The target is a SiaC family regulatory phosphoprotein domain-containing protein from unclassified Bacteroidota.

Target sequence: MNTLRIESTEISPKIVYDANKYHFEIIGESRPENVREFYDPVIEWMDNFINEINIEKELNFDFKLEYFNSSSAKYILDILYKLTEYNAKGLIITINWYYEDGDDDMLEAGQEMSRMVSFKFNYVIILD

Starting minibinder: NRTPNGLTIEEARRAKQERFYLDQKEFLANLIAEYEAELRELAREGGLGSEEAQRLYREYQERLKKAKEWTERLEAFYAARQ

Predicted complex (target, then binder):
Amino acid sequence: MNTLRIESTEISPKIVYDANKYHFEIIGESRPENVREFYDPVIEWMDNFINEINIEKELNFDFKLEYFNSSSAKYILDILYKLTEYNAKGLIITINWYYEDGDDDMLEAGQEMSRMVSFKFNYVIILD
Amino acid sequence: NRTPNGLTIEEARRAKQERFYLDQKEFLANLIAEYEAELRELAREGGLGSEEAQRLYREYQERLKKAKEWTERLEAFYAARQ
């Protein structure tokens, strides 16, 4: 499959799903005006990818979210459930949840998401 | 030092924190409503004793607890205002 690339805007994150390197990332703020229009292509790409998973590879997914609103949170949860579906097919997955130093609220949001999907995350502090 | 919107850095951080608390509360409220609807459907079908119903009820209770915690954080956030 081709890499999914979506450039960031002031209100929507950058998304890069590199299907060759098995490295996926979401970066920035997520408060798009039309959350369905933004995320539906992302979910559709992930639905198609399930048919091409190479279980000899290991997927790394970096969540570098500076902020996300409630409607984005629902889609982020949906993305995480898709990752558990990949894992159920045998793919080894590492989820890296990034948070800025001092942003305990973002750290806890990741911990809550992890409990919701019953999947362990790595928590990576951003210093600067 | 100021953000592009003319707020101080502290004012901007506080506004973002408030917005994030409100969003987390809303997100959880929506999930809770989904659990309640599913549990009501199971009750209509006579399935409340099933393993699925027990799992859903435990998850539902966890979401209620978290929603209360976020509500308390928001209340504490407002109580800290001068």
């Amino acid at each position: 499959m081709n890499t999914l690339r979506i450039e960031s805007t002031e209100i929507s994150p950058k998304i890069v799903y590199d299907a060759n390197k098995y490295h996926f990332e979401i970066i920035g703020e997520s408060r798009p005006e039309n959350v369905r229009e933004f995320y539906d292509p992302v979910i559709e790409w992930m639905d198609n990818f399930i048919n091409e998973i190479n279980i000899e590879k290991e997927l790394n997914f970096d969540f570098k979210l500076e902020y996300f609103n409630s409607s984005s949170a629902k889609y982020i949860l949906d993305i995480l459930y898709k990752l558990t579906e990949y894992n159920a097919k045998g793919l080894i997955i590492t989820i890296n949840w990034y948070y800025e130093d001092g942003d305990d609220d973002m750290l806890e949001a990741g911990q809550e998401m992890s409990r919701m999907v019953s999947f362990k995350f790595n928590y990576v502090i951003i210093l600067d | 030092n100021r953000t592009p919107n003319g707020l101080t850095i502290e004012e901007a951080r506080r506004a973002k924190q408030e917005r994030f608390y409100l969003d987390q509360k809303e997100f959880l409220a929506n999930l809770i409503a989904e659990y309640e609807a599913e549990l009501r459907e199971l009750a209509r079908e006579g399935g409340l004793g099933s393993e699925e119903a027990q799992r859903l009820y435990r998850e539902y209770q966890e979401r209620l607890k978290k929603a209360k915690e976020w509500t308390e954080r928001l209340e504490a956030f407002y109580a800290a205002r001068q």

All structures and binding effects here are computed, so however plausible, they are predictions and not measurements.

## Variant 1: E26Q + L28M

On the binder's first helix, E26 hydrogen-bonds to and packs against the target's S70, while L28 only grazes the target's M116. Predicted binding with E26Q + L28M holds about level, and the starting sequence remains the working design.

Q26 keeps the packing without the hydrogen bond, and M28 stays peripheral. A few polar contacts rearrange elsewhere. The bond from position 26 therefore looks dispensable.

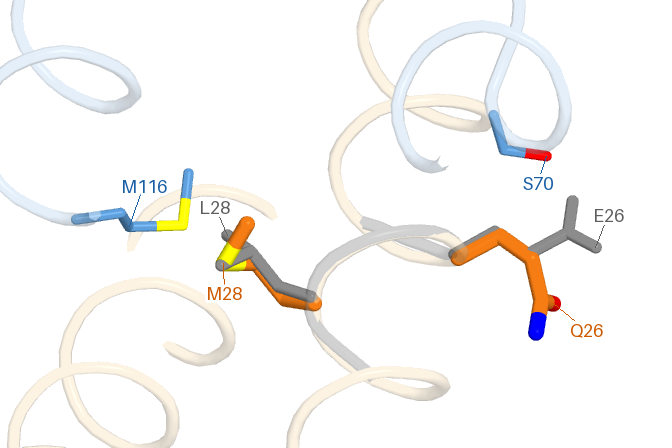
E26Q + L28M near target S70 and M116, with old side chains gray, new ones orange and target residues blue. The close-ups each come from a single predicted structure, whose polar contacts are dashed; the text counts only contacts that most of the models share.

## Variant 2: D23F

The binder's D23, also on the first helix, hydrogen-bonds to target Y67 and packs against N69 and S70. D23F makes predicted binding far weaker.

The variant has no reliable placement on the target. A phenyl ring cannot replace aspartate's hydrogen bond and is probably too bulky beside this polar stretch of loop.

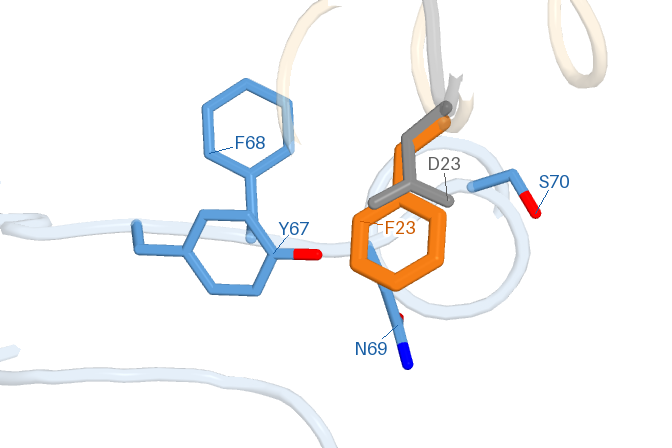
D23F overlaid on the earlier pose, with target Y67, F68, N69 and S70.

## Variant 3: E38R + W70M

E38, on the binder's first helix, has no lasting target contact. W70, on its second, packs against and hydrogen-bonds to target E112. Carrying E38R + W70M, the binder forms a stronger modelled interaction, and this becomes the working design.

Neither new side chain touches the target consistently. Elsewhere, binder K16 loses its hydrogen bond to the backbone of target E66, and binder E69 no longer sits near the like-charged target E108. Less repulsion could help, but the contacts give no clear explanation, and neither substitution can be credited alone.

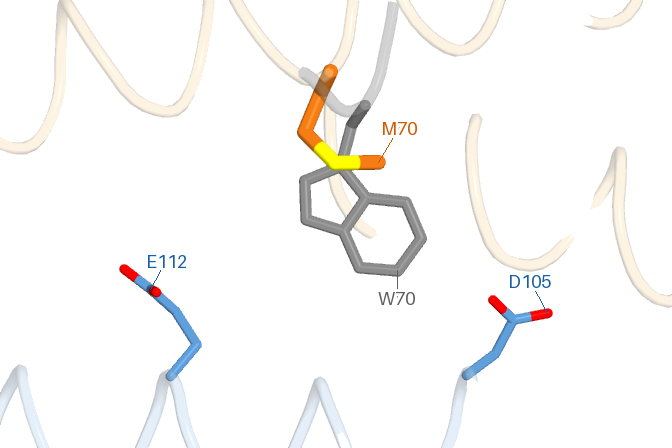
W70M with target D105 and E112.

## Variant 4: F20E + L28F

The binder's F20 nestles among target Y67, F68, D105, M106 and A109, whereas L28 just brushes target M116. As a result of F20E + L28F, predicted affinity decreases sharply.

No dependable pose emerges. F20E is the likelier cause, since it puts a negative charge in a largely nonpolar site beside the target's acidic D105, though L28F may contribute.

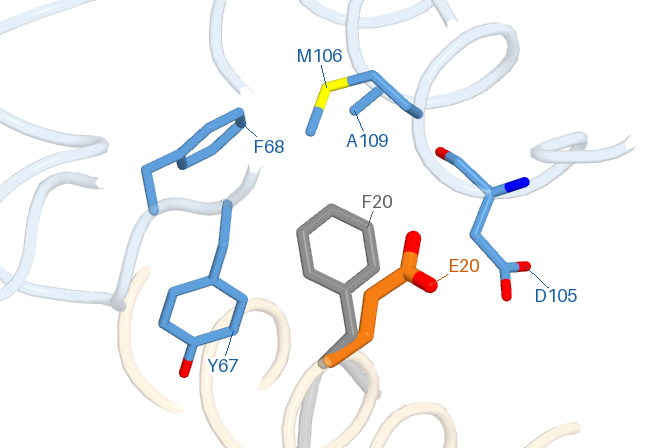
F20E overlaid on the earlier pose, with target Y67, F68, D105, M106 and A109.

## Variant 5: F27W

F27, on the binder's first helix, lies against target S70, A73, K74, L77, M113 and M116. The computed verdict on F27W is strongly detrimental.

The binder shifts, and W27 lands on target S114, S118, F119 and K120. Binder D23 and L31 lose their packing on target S70 and L77, respectively. The original pocket apparently has no room for the larger ring system.

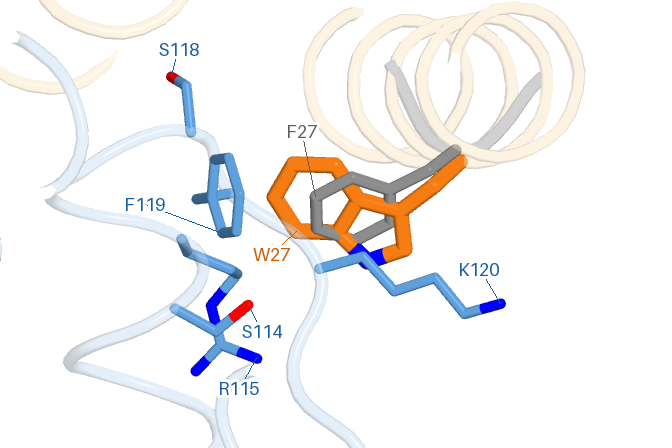
F27W with the old binder overlaid on the new pose, showing target S114, R115, S118, F119 and K120.

## Variant 6: E34I

Farther along the same helix, binder E34 forms a salt bridge with target K74. By the model's reckoning, the E34I variant is a much weaker binder than the working design.

It cannot be placed with confidence. Isoleucine offers the lysine no countercharge, which suggests that this pairing helps position the helix.

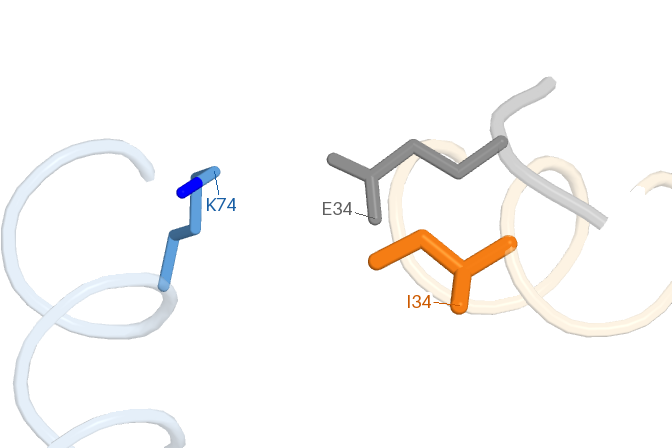
E34I with target K74.

## Variant 7: D23I + E26L

Binder D23 hydrogen-bonds to target Y67, and both D23 and E26 contact target S70. Predicted binding with D23I + E26L worsens greatly.

Again there is no trustworthy pose. Both substitutions present hydrocarbon to a polar patch. The earlier D23F and E26Q results point toward the loss of D23, but this pair cannot separate the two effects.

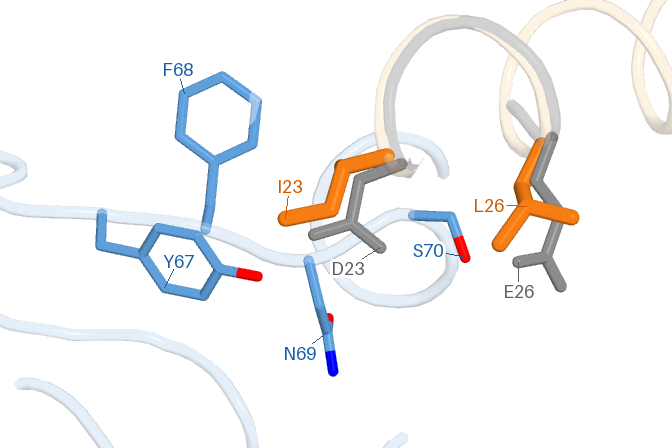
D23I + E26L overlaid on the earlier pose, with target Y67, F68, N69 and S70.

## Variant 8: F27M + L31F

Binder F27 fills the pocket around target A73 and M113, and L31, one turn along, packs on target K74, L77 and M116. F27M + L31F makes modelled binding much weaker.

In a shifted pose, M27 reaches only target A73, while F31 covers target L77, E112, M113 and M116. Other contacts form, but binder F20 slips off target F68 and A109. Moving the ring one turn seems to pull the helix out of register.

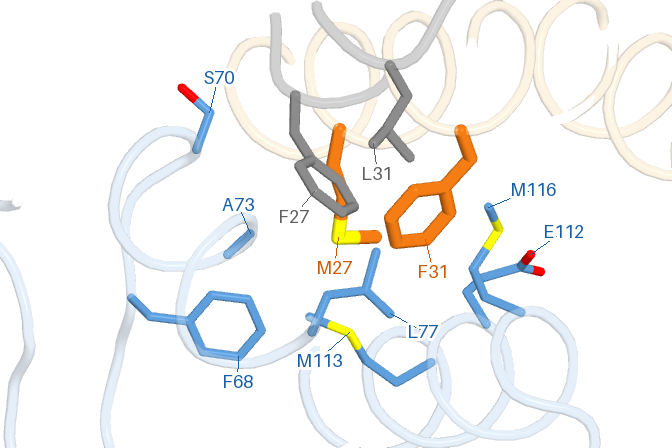
F27M + L31F with target F68, S70, A73, L77, E112, M113 and M116.

## Variant 9: F27S

Here binder F27, wedged between the target helices bearing L77 and M113, changes alone. Carrying F27S, the binder is expected to interact far more weakly than the working design.

No convincing pose is found. Serine is small and polar, and would probably leave the pocket mostly empty.

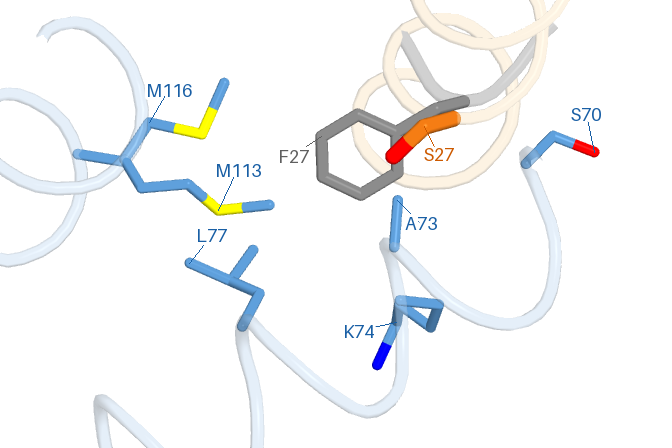
F27S overlaid on the earlier pose, with target S70, A73, K74, L77, M113 and M116.

## Variant 10: L31P

L31, within the binder's first helix, rests on target K74, L77 and M116. As a result of L31P, computed affinity drops steeply.

The binder's position becomes uncertain. Proline lacks the backbone NH that a helix needs for hydrogen bonding, so it may distort the main binding helix as well as remove leucine's packing.

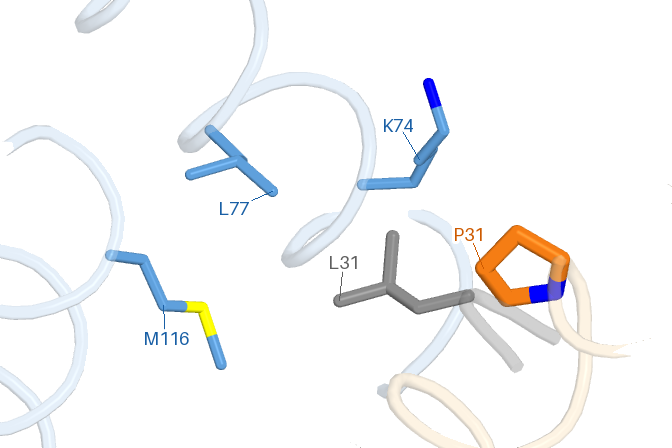
L31P overlaid on the earlier pose, with target K74, L77 and M116.

## Variant 11: K66L

K66, on the binder's second helix, forms a salt bridge with target E108 and packs against target E112. The prediction for K66L is beneficial, and the variant becomes the working design.

L66 packs on target E112, R115 and M116. Binder Q24 gains packing and a hydrogen bond to the backbone of target F68, and binder R63 hydrogen-bonds to target Y81, while binder L31 leaves M116. Leucine plausibly suits the methionine and the hydrocarbon stems of the charged residues well enough to outweigh the lost salt bridge.

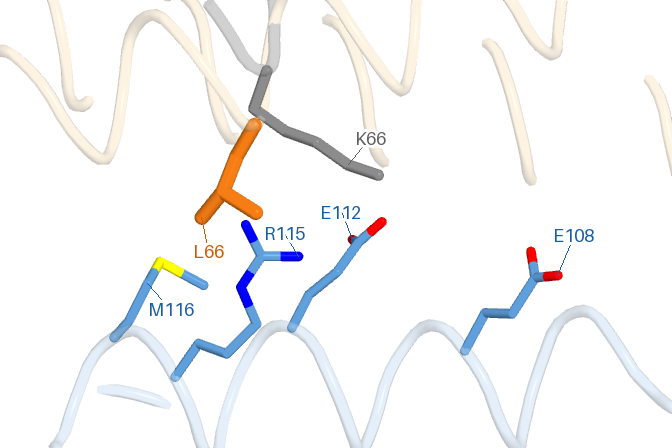
K66L with target E108, E112, R115 and M116.

## Variant 12: E36Q + Y78N

Neither E36, on the binder's first helix, nor Y78, on its second, touches the target steadily. By the model's reckoning, E36Q + Y78N gives a stronger binder, and both substitutions enter the working design.

The new residues also lack steady contacts. Binder E34 regains its salt bridge with target K74, which had lapsed, and binder R63 and M70 pack on target Y81 and E112, respectively. Binder Q17 and Y21 lose their hydrogen bonds to target D105. The effect appears indirect, and its cause is unclear.

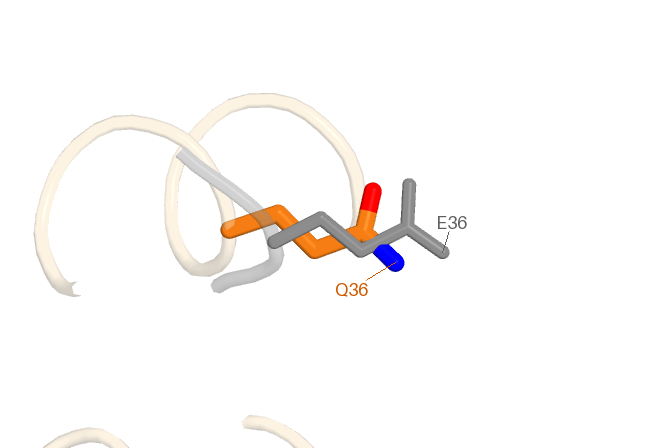
E36Q, with no target residue close enough to draw.

## Variant 13: F27Q

Binder F27 now packs on target S70, A73, K74, L77 and M113, with a backbone hydrogen bond to S70. Predicted binding with F27Q worsens drastically.

The model settles on no reliable pose. Glutamine is longer than serine, but its polar amide is probably a poor replacement for a flat, nonpolar ring.

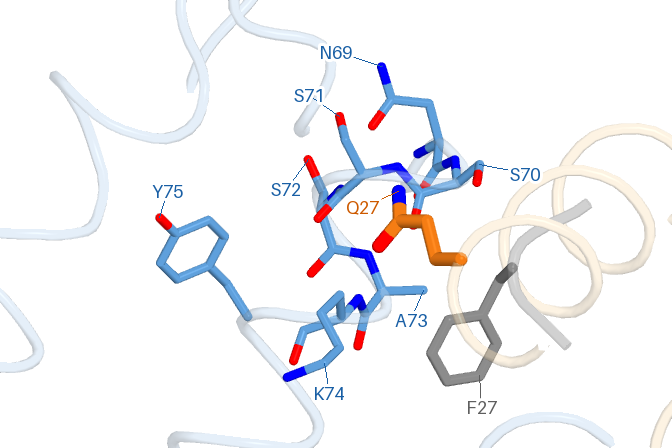
F27Q overlaid on the earlier pose, with target residues N69 through Y75.

## Variant 14: F20M + Q24V

Binder F20 occupies the site lined by target Y67, F68, D105, M106 and A109, and binder Q24 also packs on F68. F20M + Q24V makes computed binding far weaker.

M20 keeps the other contacts but misses target A109, which V24 only skims. Binder F27 loses target M113 and its backbone hydrogen bond to S70, and binder L31 loses target K74. Either smaller side chain could be loosening the fit along the helix.

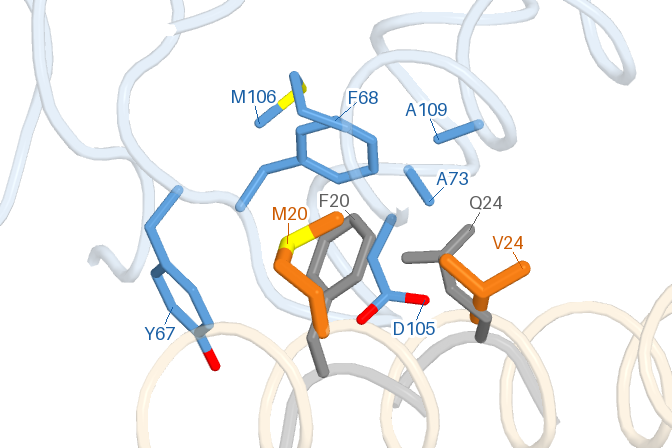
F20M + Q24V with target Y67, F68, A73, D105, M106 and A109.

## Variant 15: Q17I + R81D

Q17, on the binder's first helix, only brushes target D105, while R81, near the binder's C terminus, forms a salt bridge with it. Carrying Q17I + R81D, the binder has a much weaker predicted interaction than the working design.

It adopts a different pose, with I17 on target I92 and D81 making no steady contact. Reversing the charge facing D105 is a plausible cause, though the new hydrophobic residue may also favor another site.

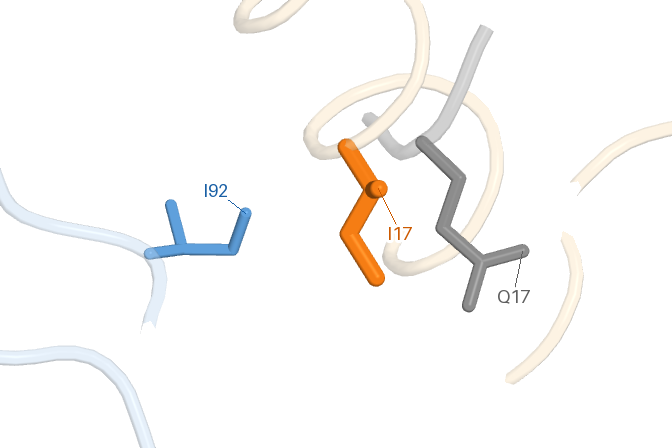
Q17I with the old binder overlaid on the new pose, showing target I92.

## Variant 16: F27Q + A67K

Binder F27 sits in its pocket beside target A73 and L77, and A67, on the binder's second helix, packs on target M116. As a result of F27Q + A67K, expected affinity decreases severely.

No credible pose remains. F27Q did this alone, so we learn only that A67K does not rescue it.

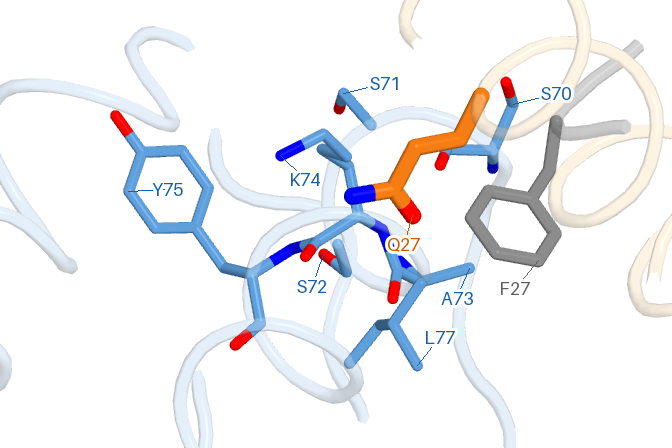
F27Q overlaid on the earlier pose, with target S70 through Y75 and L77.

## Variant 17: R19L + F77L

Binder R19 hydrogen-bonds to and packs on target Y67. F77, late in the binder's second helix, lies across target D104, D105 and E108. The modelled effect of R19L + F77L is highly detrimental.

The pose shifts, leaving L19 scarcely touching Y67 and L77 of the binder packing only on D104. Binder L31 and E34 lose their contacts with target K74. Leucine can supply neither arginine's hydrogen bond nor the ring's broad surface, and either loss could matter.

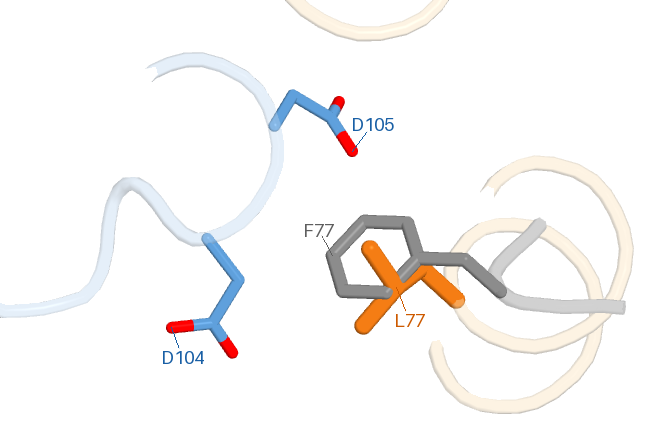
F77L with the old binder overlaid on the new pose, showing target D104 and D105.

## Variant 18: L31I + Y35E

Binder L31 packs on target K74 and L77, and Y35, one turn on, lightly touches target L77, Y81 and M116. By the model's reckoning, the L31I + Y35E variant binds far less well.

The binder docks differently, with I31 against target R115 and E35 grazing it. Isoleucine's branching near the backbone may fit poorly, or the added charge may be unwelcome beside a nonpolar patch.

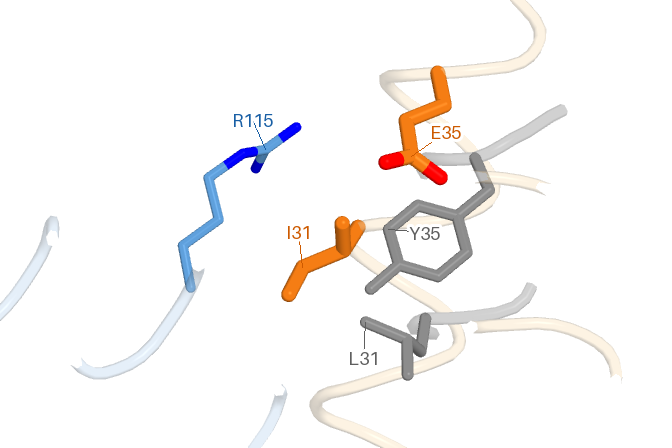
L31I + Y35E with the old binder overlaid on the new pose, showing target R115.

## Variant 19: F77N

Binder F77, whose ring covers target D104, D105 and E108, now changes alone. Predicted binding with F77N worsens.

N77 hydrogen-bonds to target E108 but gives up the packing, while binder Y35 gains contact with target M116. Even on this acidic surface, broad coverage seems worth more than an exposed hydrogen bond.

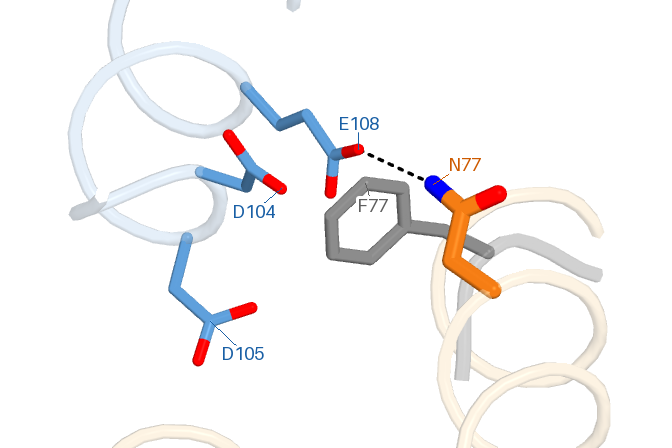
F77N with target D104, D105 and E108.

## What the predictions favor

The best design overall is variant 12, which carries E36Q + E38R + K66L + W70M + Y78N. It has a confidently modelled interface and is predicted to bind far better than the starting design.

Final sequence: NRTPNGLTIEEARRAKQERFYLDQKEFLANLIAEYQARLRELAREGGLGSEEAQRLYREYQERLKLAKEMTERLEAFNAARQ

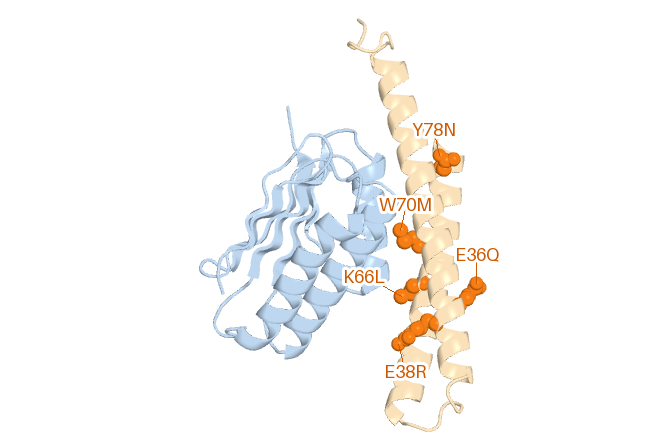
The final complex, with the target pale blue, the binder pale orange and side chains that differ from the start as orange spheres.

The predictions favor an intact first helix as the core of the interface. Binder position 27 wants phenylalanine between target A73, L77 and M113, since larger, smaller and polar replacements all fare badly. Phenylalanine at 20, against target F68 and M106, and leucine at 31, against target L77, also look worth keeping, though much of that evidence comes from paired substitutions. Around them, the binder's D23 suits the target's Y67 loop and its E34 complements target K74.

On the binder's second helix, the model favors leucine at 66 near target M116 and phenylalanine at 77 across the acidic patch. Arginines at binder positions 19 and 81, facing target Y67 and D105 respectively, are tentatively supported.

The changes to avoid are proline in the binding helix, hydrophobic residues at 23 or 34, negative charge facing target D105, and any reshaping of position 27. The predicted gains come from the edges of the interface and beyond, with the core left in place.